Mutating a minibinder against a Fur family peroxide stress regulator

The starting design is a 63-residue minibinder, built from strands and helix, for which modelling finds no reliable placement on its target. That target is a bacterial Fur family transcriptional regulator of the peroxide stress response. All structures and binding effects here are computed, so experiments might tell a different story.

Target sequence: MKSADKTHYDKPAEKLSIKQLSTILTQRGIRPSQQRLMILEYLMTHRSHPSVDMIYSALLGEVPTLSRATVYNTLNLFLEAGLVKALDIVENESRYDIVTTTHGHFKCKVCGNIFNFGVDETAMDTGDLSGFEVEEKNVYFKGICPTCLKRSRKK

Starting binder sequence: GIIEVEELIYADKNKDGSDVYGVVIRARKDGRNHFAEMEAPKDDEAFLRKAKKLRDELIERVR

A model of the two together, with the target as the first chain:
Amino acid sequence: MKSADKTHYDKPAEKLSIKQLSTILTQRGIRPSQQRLMILEYLMTHRSHPSVDMIYSALLGEVPTLSRATVYNTLNLFLEAGLVKALDIVENESRYDIVTTTHGHFKCKVCGNIFNFGVDETAMDTGDLSGFEVEEKNVYFKGICPTCLKRSRKK
Amino acid sequence: GIIEVEELIYADKNKDGSDVYGVVIRARKDGRNHFAEMEAPKDDEAFLRKAKKLRDELIERVR
């Protein structure tokens, strides 16, 4: 079956210079450092919604002195600055994504991968919250991705 | 292989109001990033010389 909507919202971000990465940080009051620049670049080029462990493991080869605590503290700094958000889609494990235009997250219950998809922001509006200050909107879908569906339908 | 080198020099303030200069250097080889960095007080007249030494050491480490 042809998937007419093989829309994959995970296209890699363009490569950024360290000046461009630094500007992103300094605009939010964050002093640039090697580890902060590396973690930011990783998040921008790897839209896989990584956990602390995934970031740590990916960068340890380039920064042997990197600690899990440093990754965790850097992500908290980015959270406080509004650069990233924590996804509540995986039980007992925080996953992180760069804050961009509003989009949804789909978790495959078979492979565990998280996929981005576009969301019409006006479809998220409700009159029931009139007078509320909404600080965050999230769209989470769970199910089985096309790859895992294809695998399960084979004998 | 080819080593691409980028250098960022910045100025900032510590919490106590003192001025600081910093440098972050990125060397990229075979798709891998390697970094070196340092900070120094604004009145460190050797800052640029130290930054050059740091860059040269990073390039040698990456080779």
């Amino acid at each position: 079956m042809k998937s007419a909507d093989k829309t994959h919202y995970d296209k890699p971000a363009e490569k950024l210079s360290i000046k461009q990465l630094s500007t992103i940080l300094t605009q939010r009051g964050i002093r640039p450092s090697q580890q902060r620049l590396m973690i930011l670049e990783y998040l921008m080029t790897h839209r896989s919604h990584p956990s602390v462990d995934m970031i740590y493991s990916a960068l340890l080869g380039e920064v042997p002195t990197l600690s899990r605590a440093t990754v965790y503290n850097t992500l908290n700094l980015f959270l406080e600055a509004g650069l990233v958000k924590a996804l509540d889609i995986v039980e007992n494990e925080s996953r992180y994504d760069i804050v961009t235009t509003t989009h949804g997250h789909f978790k495959c219950k078979v492979c565990g991968n998280i996929f981005n998809f576009g969301v019409d922001e006006t479809a998220m509006d409700t009159g029931d919250l009139s007078g509320f200050e909404v600080e965050e909107k999230n769209v989470y879908f769970k199910g089985i991705c096309p790859t895992c569906l294809k695998r399960s339908r084979k004998k | 292989g080819i080593i691409e080198v980028e250098e960022l020099i910045y100025a900032d303030k510590n919490k106590d109001g003192s001025d600081v200069y910093g440098v972050v250097i990125r060397a990229r080889k075979d798709g891998r990033n390697h970094f070196a960095e340092m900070e120094a007080p604004k009145d460190d007249e050797a800052f640029l010389r130290k930054a050059k030494k740091l860059r040269d050491e990073l390039i040698e480490r990456v080779r």

Each variant is made from, and compared with, the best design so far, called the current lead. Mutations are always in the binder.

1. Would Tyr10→Trp count as an affinity-maturing change? Yes, predicted affinity rises. The binder now takes up a defined position, with Trp10, on its first strand, resting against the target's loop residues Arg31 and Pro32. The broader indole ring plausibly offers a better surface for an arginine side chain and a proline ring. This variant becomes the current lead.

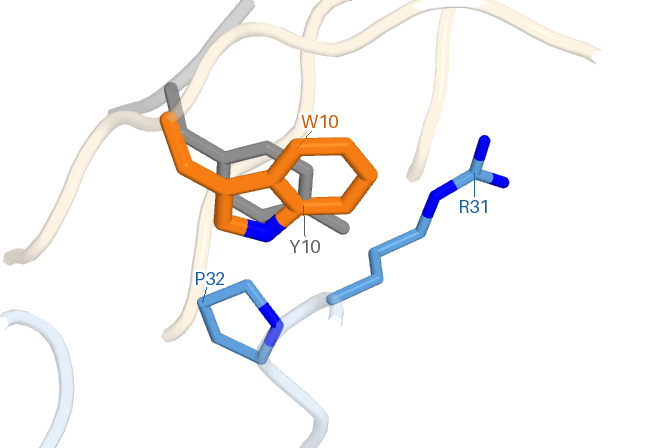
Tyr10→Trp, with the old side chain in gray, the new one in orange, and target residues Arg31 and Pro32 in blue. In every panel, a dashed line is a polar contact in that particular model; the text counts only contacts that most of the models share.

2. Would Trp10→Gln/Asn14→Glu strengthen the binder's grip? No, the modelled grip is far weaker. In the lead, Trp10 lies against target Arg31 and Pro32, while Asn14 hydrogen-bonds to that same arginine. With both replaced, the binder can no longer be placed reliably. This variant alone cannot divide the blame between the mutations, and neither is kept.

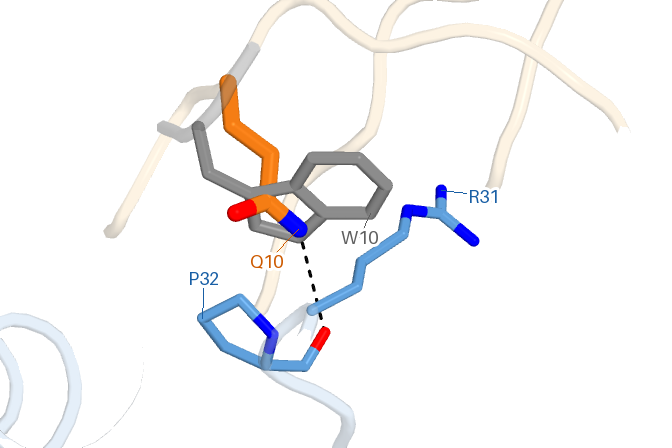
Trp10→Gln beside target Arg31 and Pro32.

3. Does the Val20→Tyr variant bind less or more avidly than the current lead? Far less avidly, the prediction says. Val20, on the second strand, only grazes target Arg31, yet with tyrosine there the complex has no dependable arrangement. The large ring may crowd the binder residues gathered around that arginine. Valine stays.

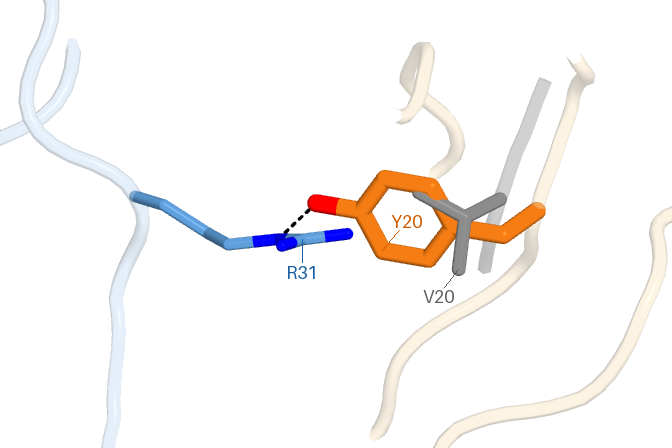
Val20→Tyr beside target Arg31.

4. Briefly, what does Phe35→Trp do for binding? It greatly improves predicted binding. On the third strand, Phe35 lies against the target's helical residues Gln34 and Met38. Tryptophan keeps both, reaches target Ile18 and Glu62, and hydrogen-bonds to the glutamate. Its larger surface and ring NH, which phenylalanine lacks, probably explain the gain. Nearby, binder Asn33 settles against Glu62 and trades a backbone hydrogen bond to it for a side-chain one, while binder Arg32 loses its bond to the backbone of target Gly61. Trp35 is carried forward.

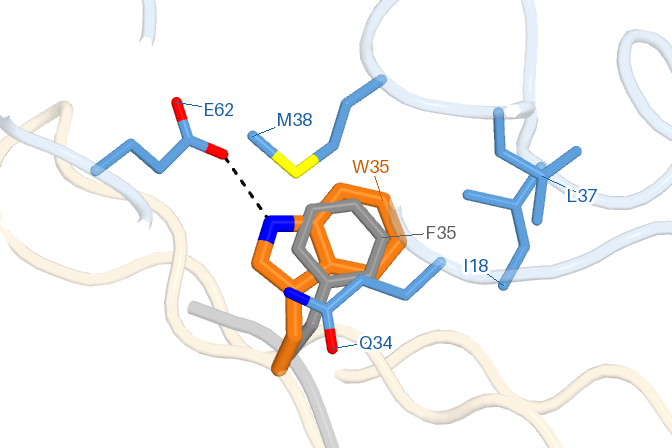
Phe35→Trp among target Ile18, Gln34, Leu37, Met38 and Glu62.

5. How does Ile2→Tyr/Leu8→Phe look for binding? Promising: computed binding improves. Position 2, in a loop, makes no lasting target contact with either side chain. On the first strand, Phe8 keeps leucine's contacts with target Lys19, Ser22 and Pro32 but gives up Ile18. Binder Trp35 gains target Leu37, while it and Asn33 lose their packing against target Glu62. Phe8 is the likelier contributor because it sits at the interface, but neither mutation is tested alone. Both join the current lead.

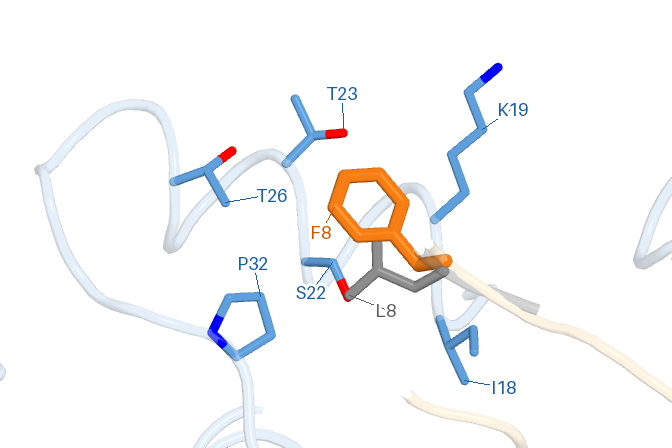
Leu8→Phe, with the old binder laid onto the new pose, near target Ile18, Lys19, Ser22 and Pro32.

6. Should we expect Val24→Tyr to leave binding intact, or change it? It changes predicted binding, much for the worse. Val24, on the second strand, makes a hydrophobic contact with target Leu37, whereas the tyrosine variant finds no convincing fit. A space suited to compact valine probably cannot hold a long aromatic side chain with a polar tip. The lead keeps Val24.

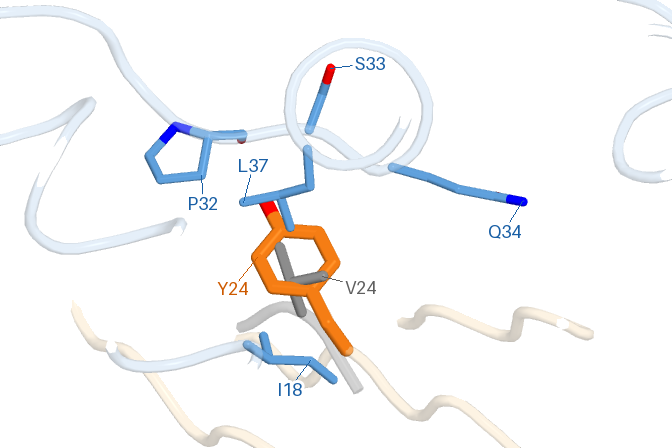
Val24→Tyr near target Ile18, Pro32, Ser33, Gln34 and Leu37.

7. Would Val5→Ser/Asn14→Gln mature the binder's affinity? No, it erodes predicted affinity. Position 5 has no persistent target contact before or after. At position 14, the longer glutamine loses asparagine's hydrogen bond to target Arg31 and merely brushes it. That loss is a plausible cause, although serine also favors strands less than valine does and could loosen the fold. Both mutations are dropped.

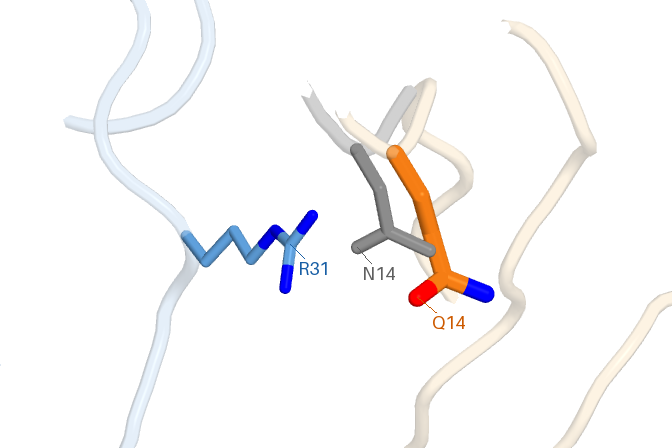
Asn14→Gln beside target Arg31.

8. Would Trp10→Gln on its own tighten the hold on the target? No, the computed hold is much weaker. Where tryptophan lies firmly against target Arg31 and Pro32, glutamine only skims them and target Thr26. Binder Glu6 also loses its hydrogen bond to the backbone of target Ile18. A flexible amide apparently cannot stand in for the broad ring, and this mutation could by itself account for the large loss in variant 2. Trp10 stays.

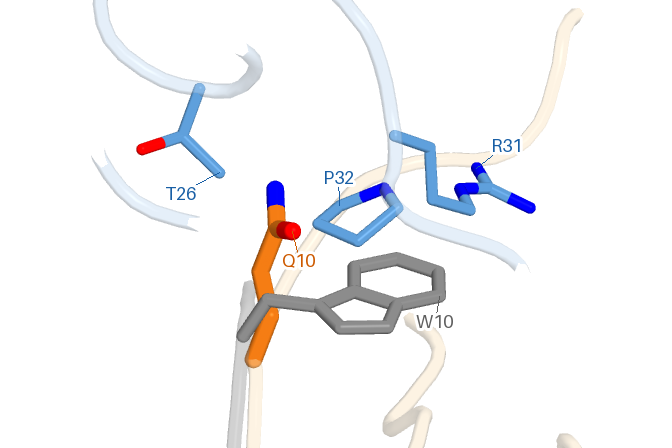
Trp10→Gln near target Thr26, Arg31 and Pro32.

9. Is Arg26→Ser a less or more avid binder than the current lead? Less avid, as modelled. From the second strand, Arg26 forms a salt bridge with target Glu41, hydrogen-bonds to the backbone of target Leu16 and leans on target Ile18. Serine retains only the Ile18 contact, presumably lacking the reach and charge for the rest. A new contact between binder Phe8 and target Thr26 does not make up the difference, so Arg26 remains.

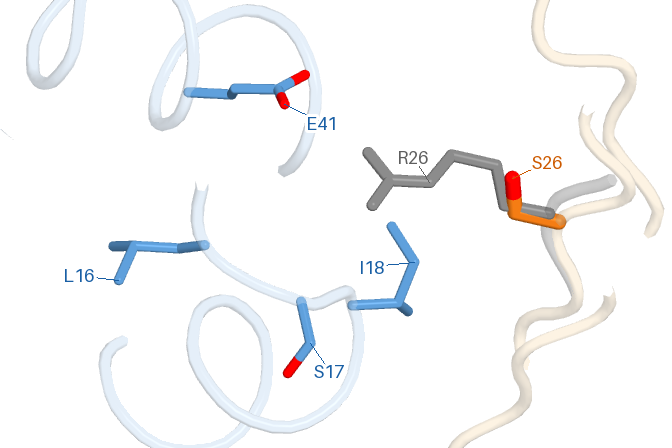
Arg26→Ser near target Leu16, Ser17, Ile18 and Glu41.

10. In short, what is the effect of Glu7→Gln on binding? Essentially none is predicted. Both glutamate and glutamine at this first-strand position make only glancing contact with target Ile18, which suggests that the negative charge contributes little. The current lead is unchanged.

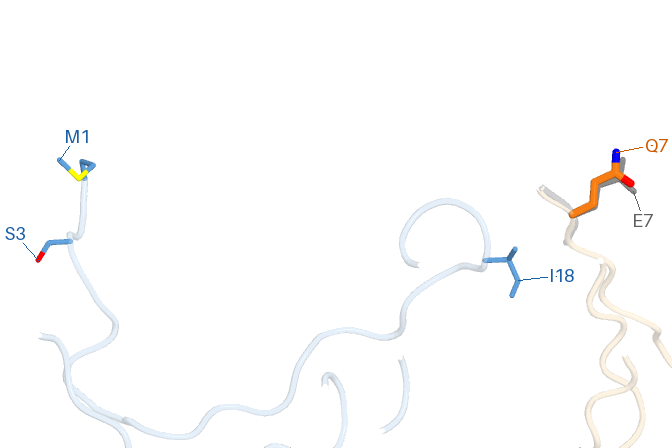
Glu7→Gln with target Met1, Ser3 and Ile18.

11. How are the prospects for Asp12→Trp? Poor, as modelled binding deteriorates. Asp12, on the first strand, sits against target Arg31 and forms a salt bridge with it. Tryptophan gives up the bridge and spreads over target Thr26, Gly29, Ile30 and Arg31. Binder Val20 gains contact with Arg31, but binder Phe8 leaves target Pro32, and the backbone of binder Lys13 loses its hydrogen bond to Arg31. The bulky ring's new contacts seem not to repay what it displaces, and Asp12 is retained.

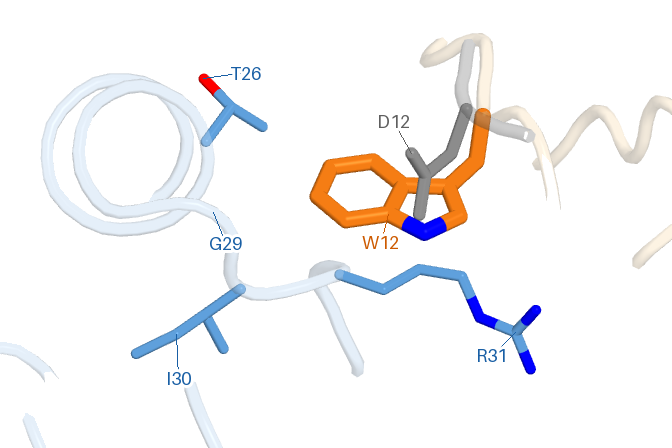
Asp12→Trp beside target Thr26, Gly29, Ile30 and Arg31.

12. Should Trp10→Tyr/Glu37→Gln preserve binding or alter it? It alters predicted binding for the worse. Tyr10 still meets target Arg31 and Pro32, though binder Phe8 loses that proline. On the third strand, Gln37 keeps glutamate's hydrogen bond to the backbone of target Gln34, adds one to the Pro32 backbone, and shifts its packing from Gln34 to target Ser33. Variant 1 casts suspicion on the smaller ring at position 10, but this pair cannot settle the matter. Neither mutation is adopted.

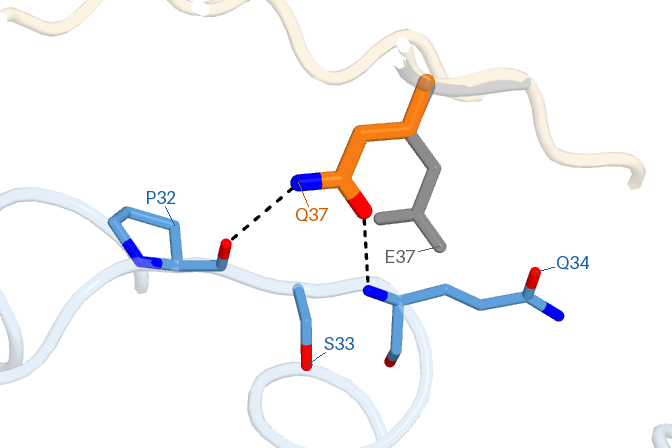
Glu37→Gln beside target Pro32, Ser33 and Gln34.

13. Would Lys52→Glu qualify as affinity maturation? No, expected affinity stays about flat. This position on the binder's helix has no sustained target contact with either charge, which probably explains the tolerance. Binder Asn33 regains its packing against target Glu62 without evident benefit, and the lead keeps Lys52.

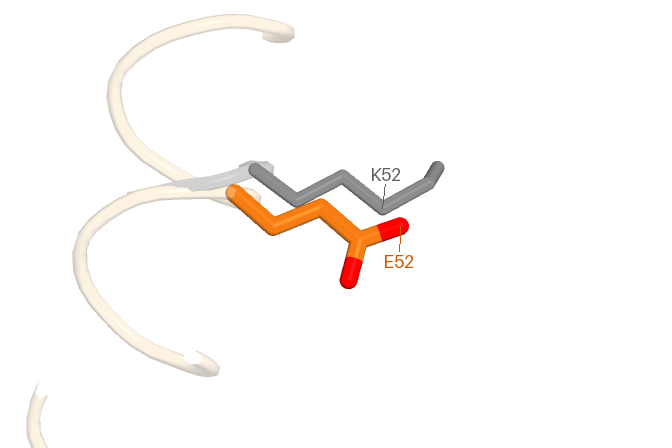
Lys52→Glu, with no target residue close enough to be drawn.

14. Would Glu6→Gln/Lys13→Trp give a firmer grip? No, the predicted grip weakens. Like glutamate, Gln6 lies against target Ser17 and Ile18 and hydrogen-bonds to the Ile18 backbone. Trp13 preserves the bond from the binder's backbone to target Arg31, and binder Phe8 even gains target Thr26. These contacts do not explain the decline or show which mutation causes it. Both are discarded.

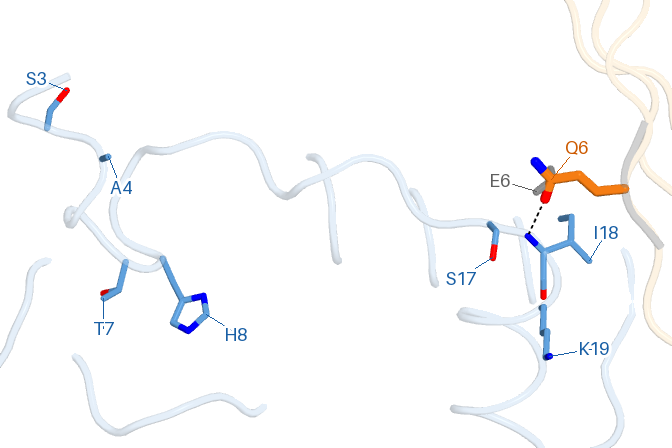
Glu6→Gln with target residues including Ser17, Ile18 and Lys19.

15. Does Phe8→Tyr bind more avidly than the current lead, or less? About equally, by prediction. Tyrosine meets the same target residues as phenylalanine: Lys19, Ser22 and Pro32. The shared ring appears to do the work, with the hydroxyl tolerated but adding little. Phe8 stays.

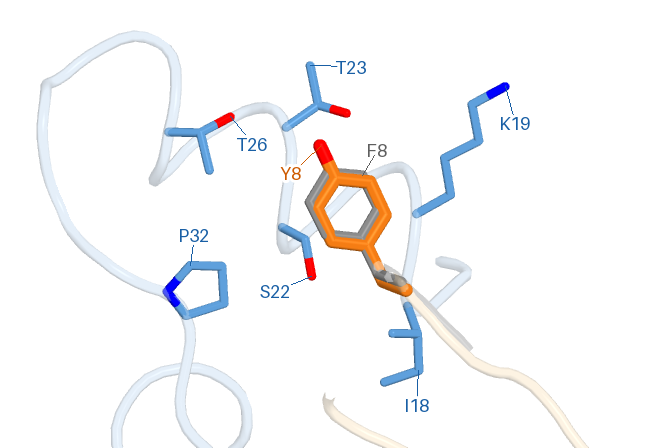
Phe8→Tyr with target residues including Lys19, Ser22 and Pro32.

16. And Glu37→Gln by itself? It has no appreciable effect on computed binding. The hydrogen bond to the backbone of target Gln34 survives, while packing moves from that residue to target Ser33. Charge thus seems dispensable here, which points to Trp10→Tyr as the likely cause of the loss in variant 12. The lead retains Glu37.

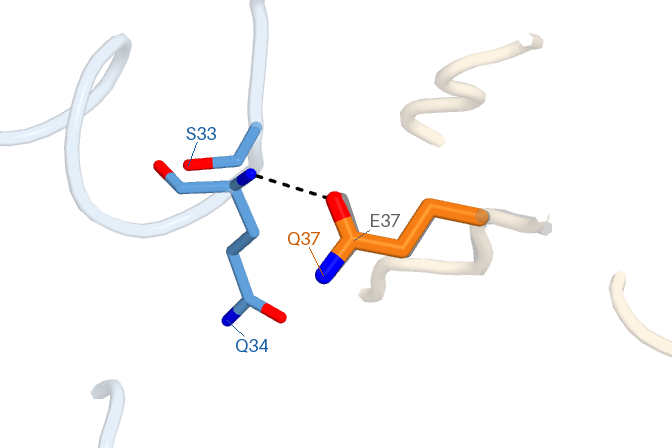
Glu37→Gln beside target Ser33 and Gln34.

17. How does Asp12→Leu look for binding? Unremarkable, with predicted binding about unchanged. Leucine trades the salt bridge for packing against target Thr26, Gly29, Ile30 and Arg31. As with Trp12, binder Val20 gains Arg31, binder Lys13 loses its backbone bond to it, and binder Phe8 leaves target Pro32. The salt bridge therefore appears replaceable. Leucine may fare better than tryptophan because it is smaller, though the contacts do not distinguish them. Asp12 stays.

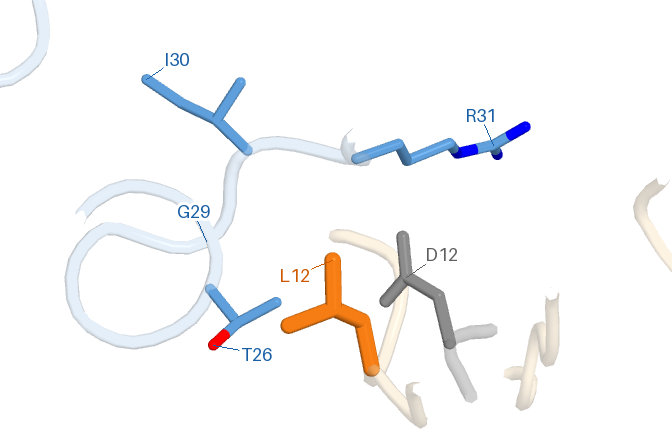
Asp12→Leu beside target Thr26, Gly29, Ile30 and Arg31.

18. Should we expect Glu6→Leu/Arg26→Ile to leave binding as it is, or change it? Modelled binding changes sharply for the worse. In the lead, Glu6 and Arg26 hydrogen-bond to the target backbone at Ile18 and Leu16 respectively, and Arg26 pairs with target Glu41. Hydrocarbon side chains can form none of these bonds, which may be why the binder no longer has a well-defined position. Each mutation's share is unknown, and neither is kept.

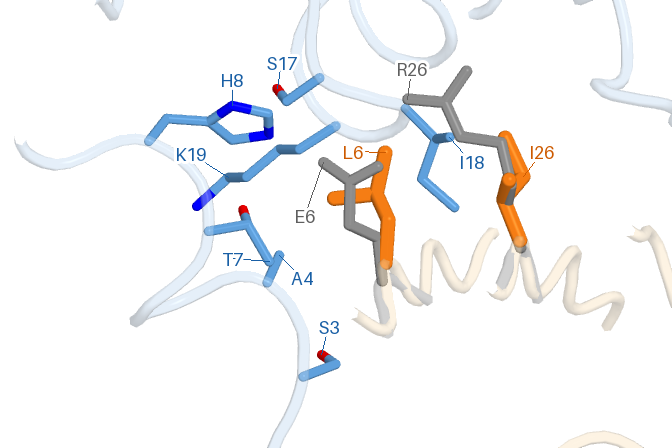
Glu6→Leu/Arg26→Ile, laid onto the earlier design's pose, with target residues including Ser17, Ile18 and Lys19.

The best design overall is variant 5, which carries Ile2→Tyr/Leu8→Phe/Tyr10→Trp/Phe35→Trp relative to the start. It is predicted to bind far better than the starting design, and its interface is modelled with confidence.

Final binder sequence: GYIEVEEFIWADKNKDGSDVYGVVIRARKDGRNHWAEMEAPKDDEAFLRKAKKLRDELIERVR

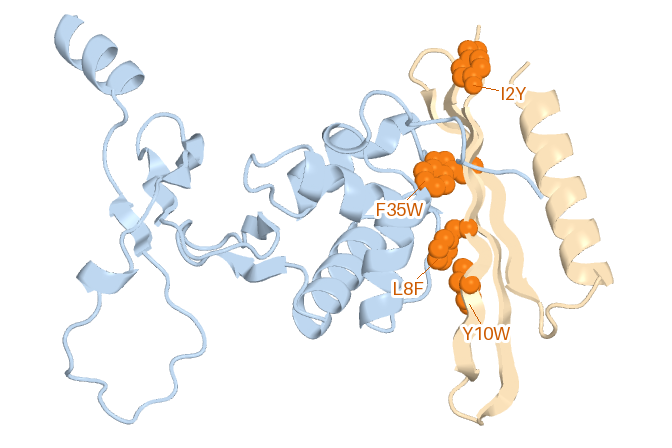
The whole final complex, with the target pale blue, the binder pale orange and the side chains that differ from the start as orange spheres.

For this target, the predictions favor aromatic side chains at particular places on the binder's strands. Tryptophan does best of the residues tried at position 10, over target Arg31 and Pro32, and at position 35, where it covers target Ile18, Gln34, Leu37 and Met38 and hydrogen-bonds to Glu62. Position 8 accepts phenylalanine or tyrosine against target Lys19, Ser22 and Pro32.

Around these rings, the predictions favor a long, positive Arg26 reaching target Glu41. They also support keeping Glu6 at the target's Ile18 backbone and Asn14 at target Arg31, though that evidence comes only from paired mutations. Binder position 12 takes aspartate or leucine, and position 37 glutamate or glutamine.

The predictions argue against shrinking Trp10, removing Arg26's polar contacts, or adding bulk indiscriminately: tyrosine at binder position 20 or 24 does far worse than compact valine, and tryptophan at position 12 lowers expected binding despite touching more of the target.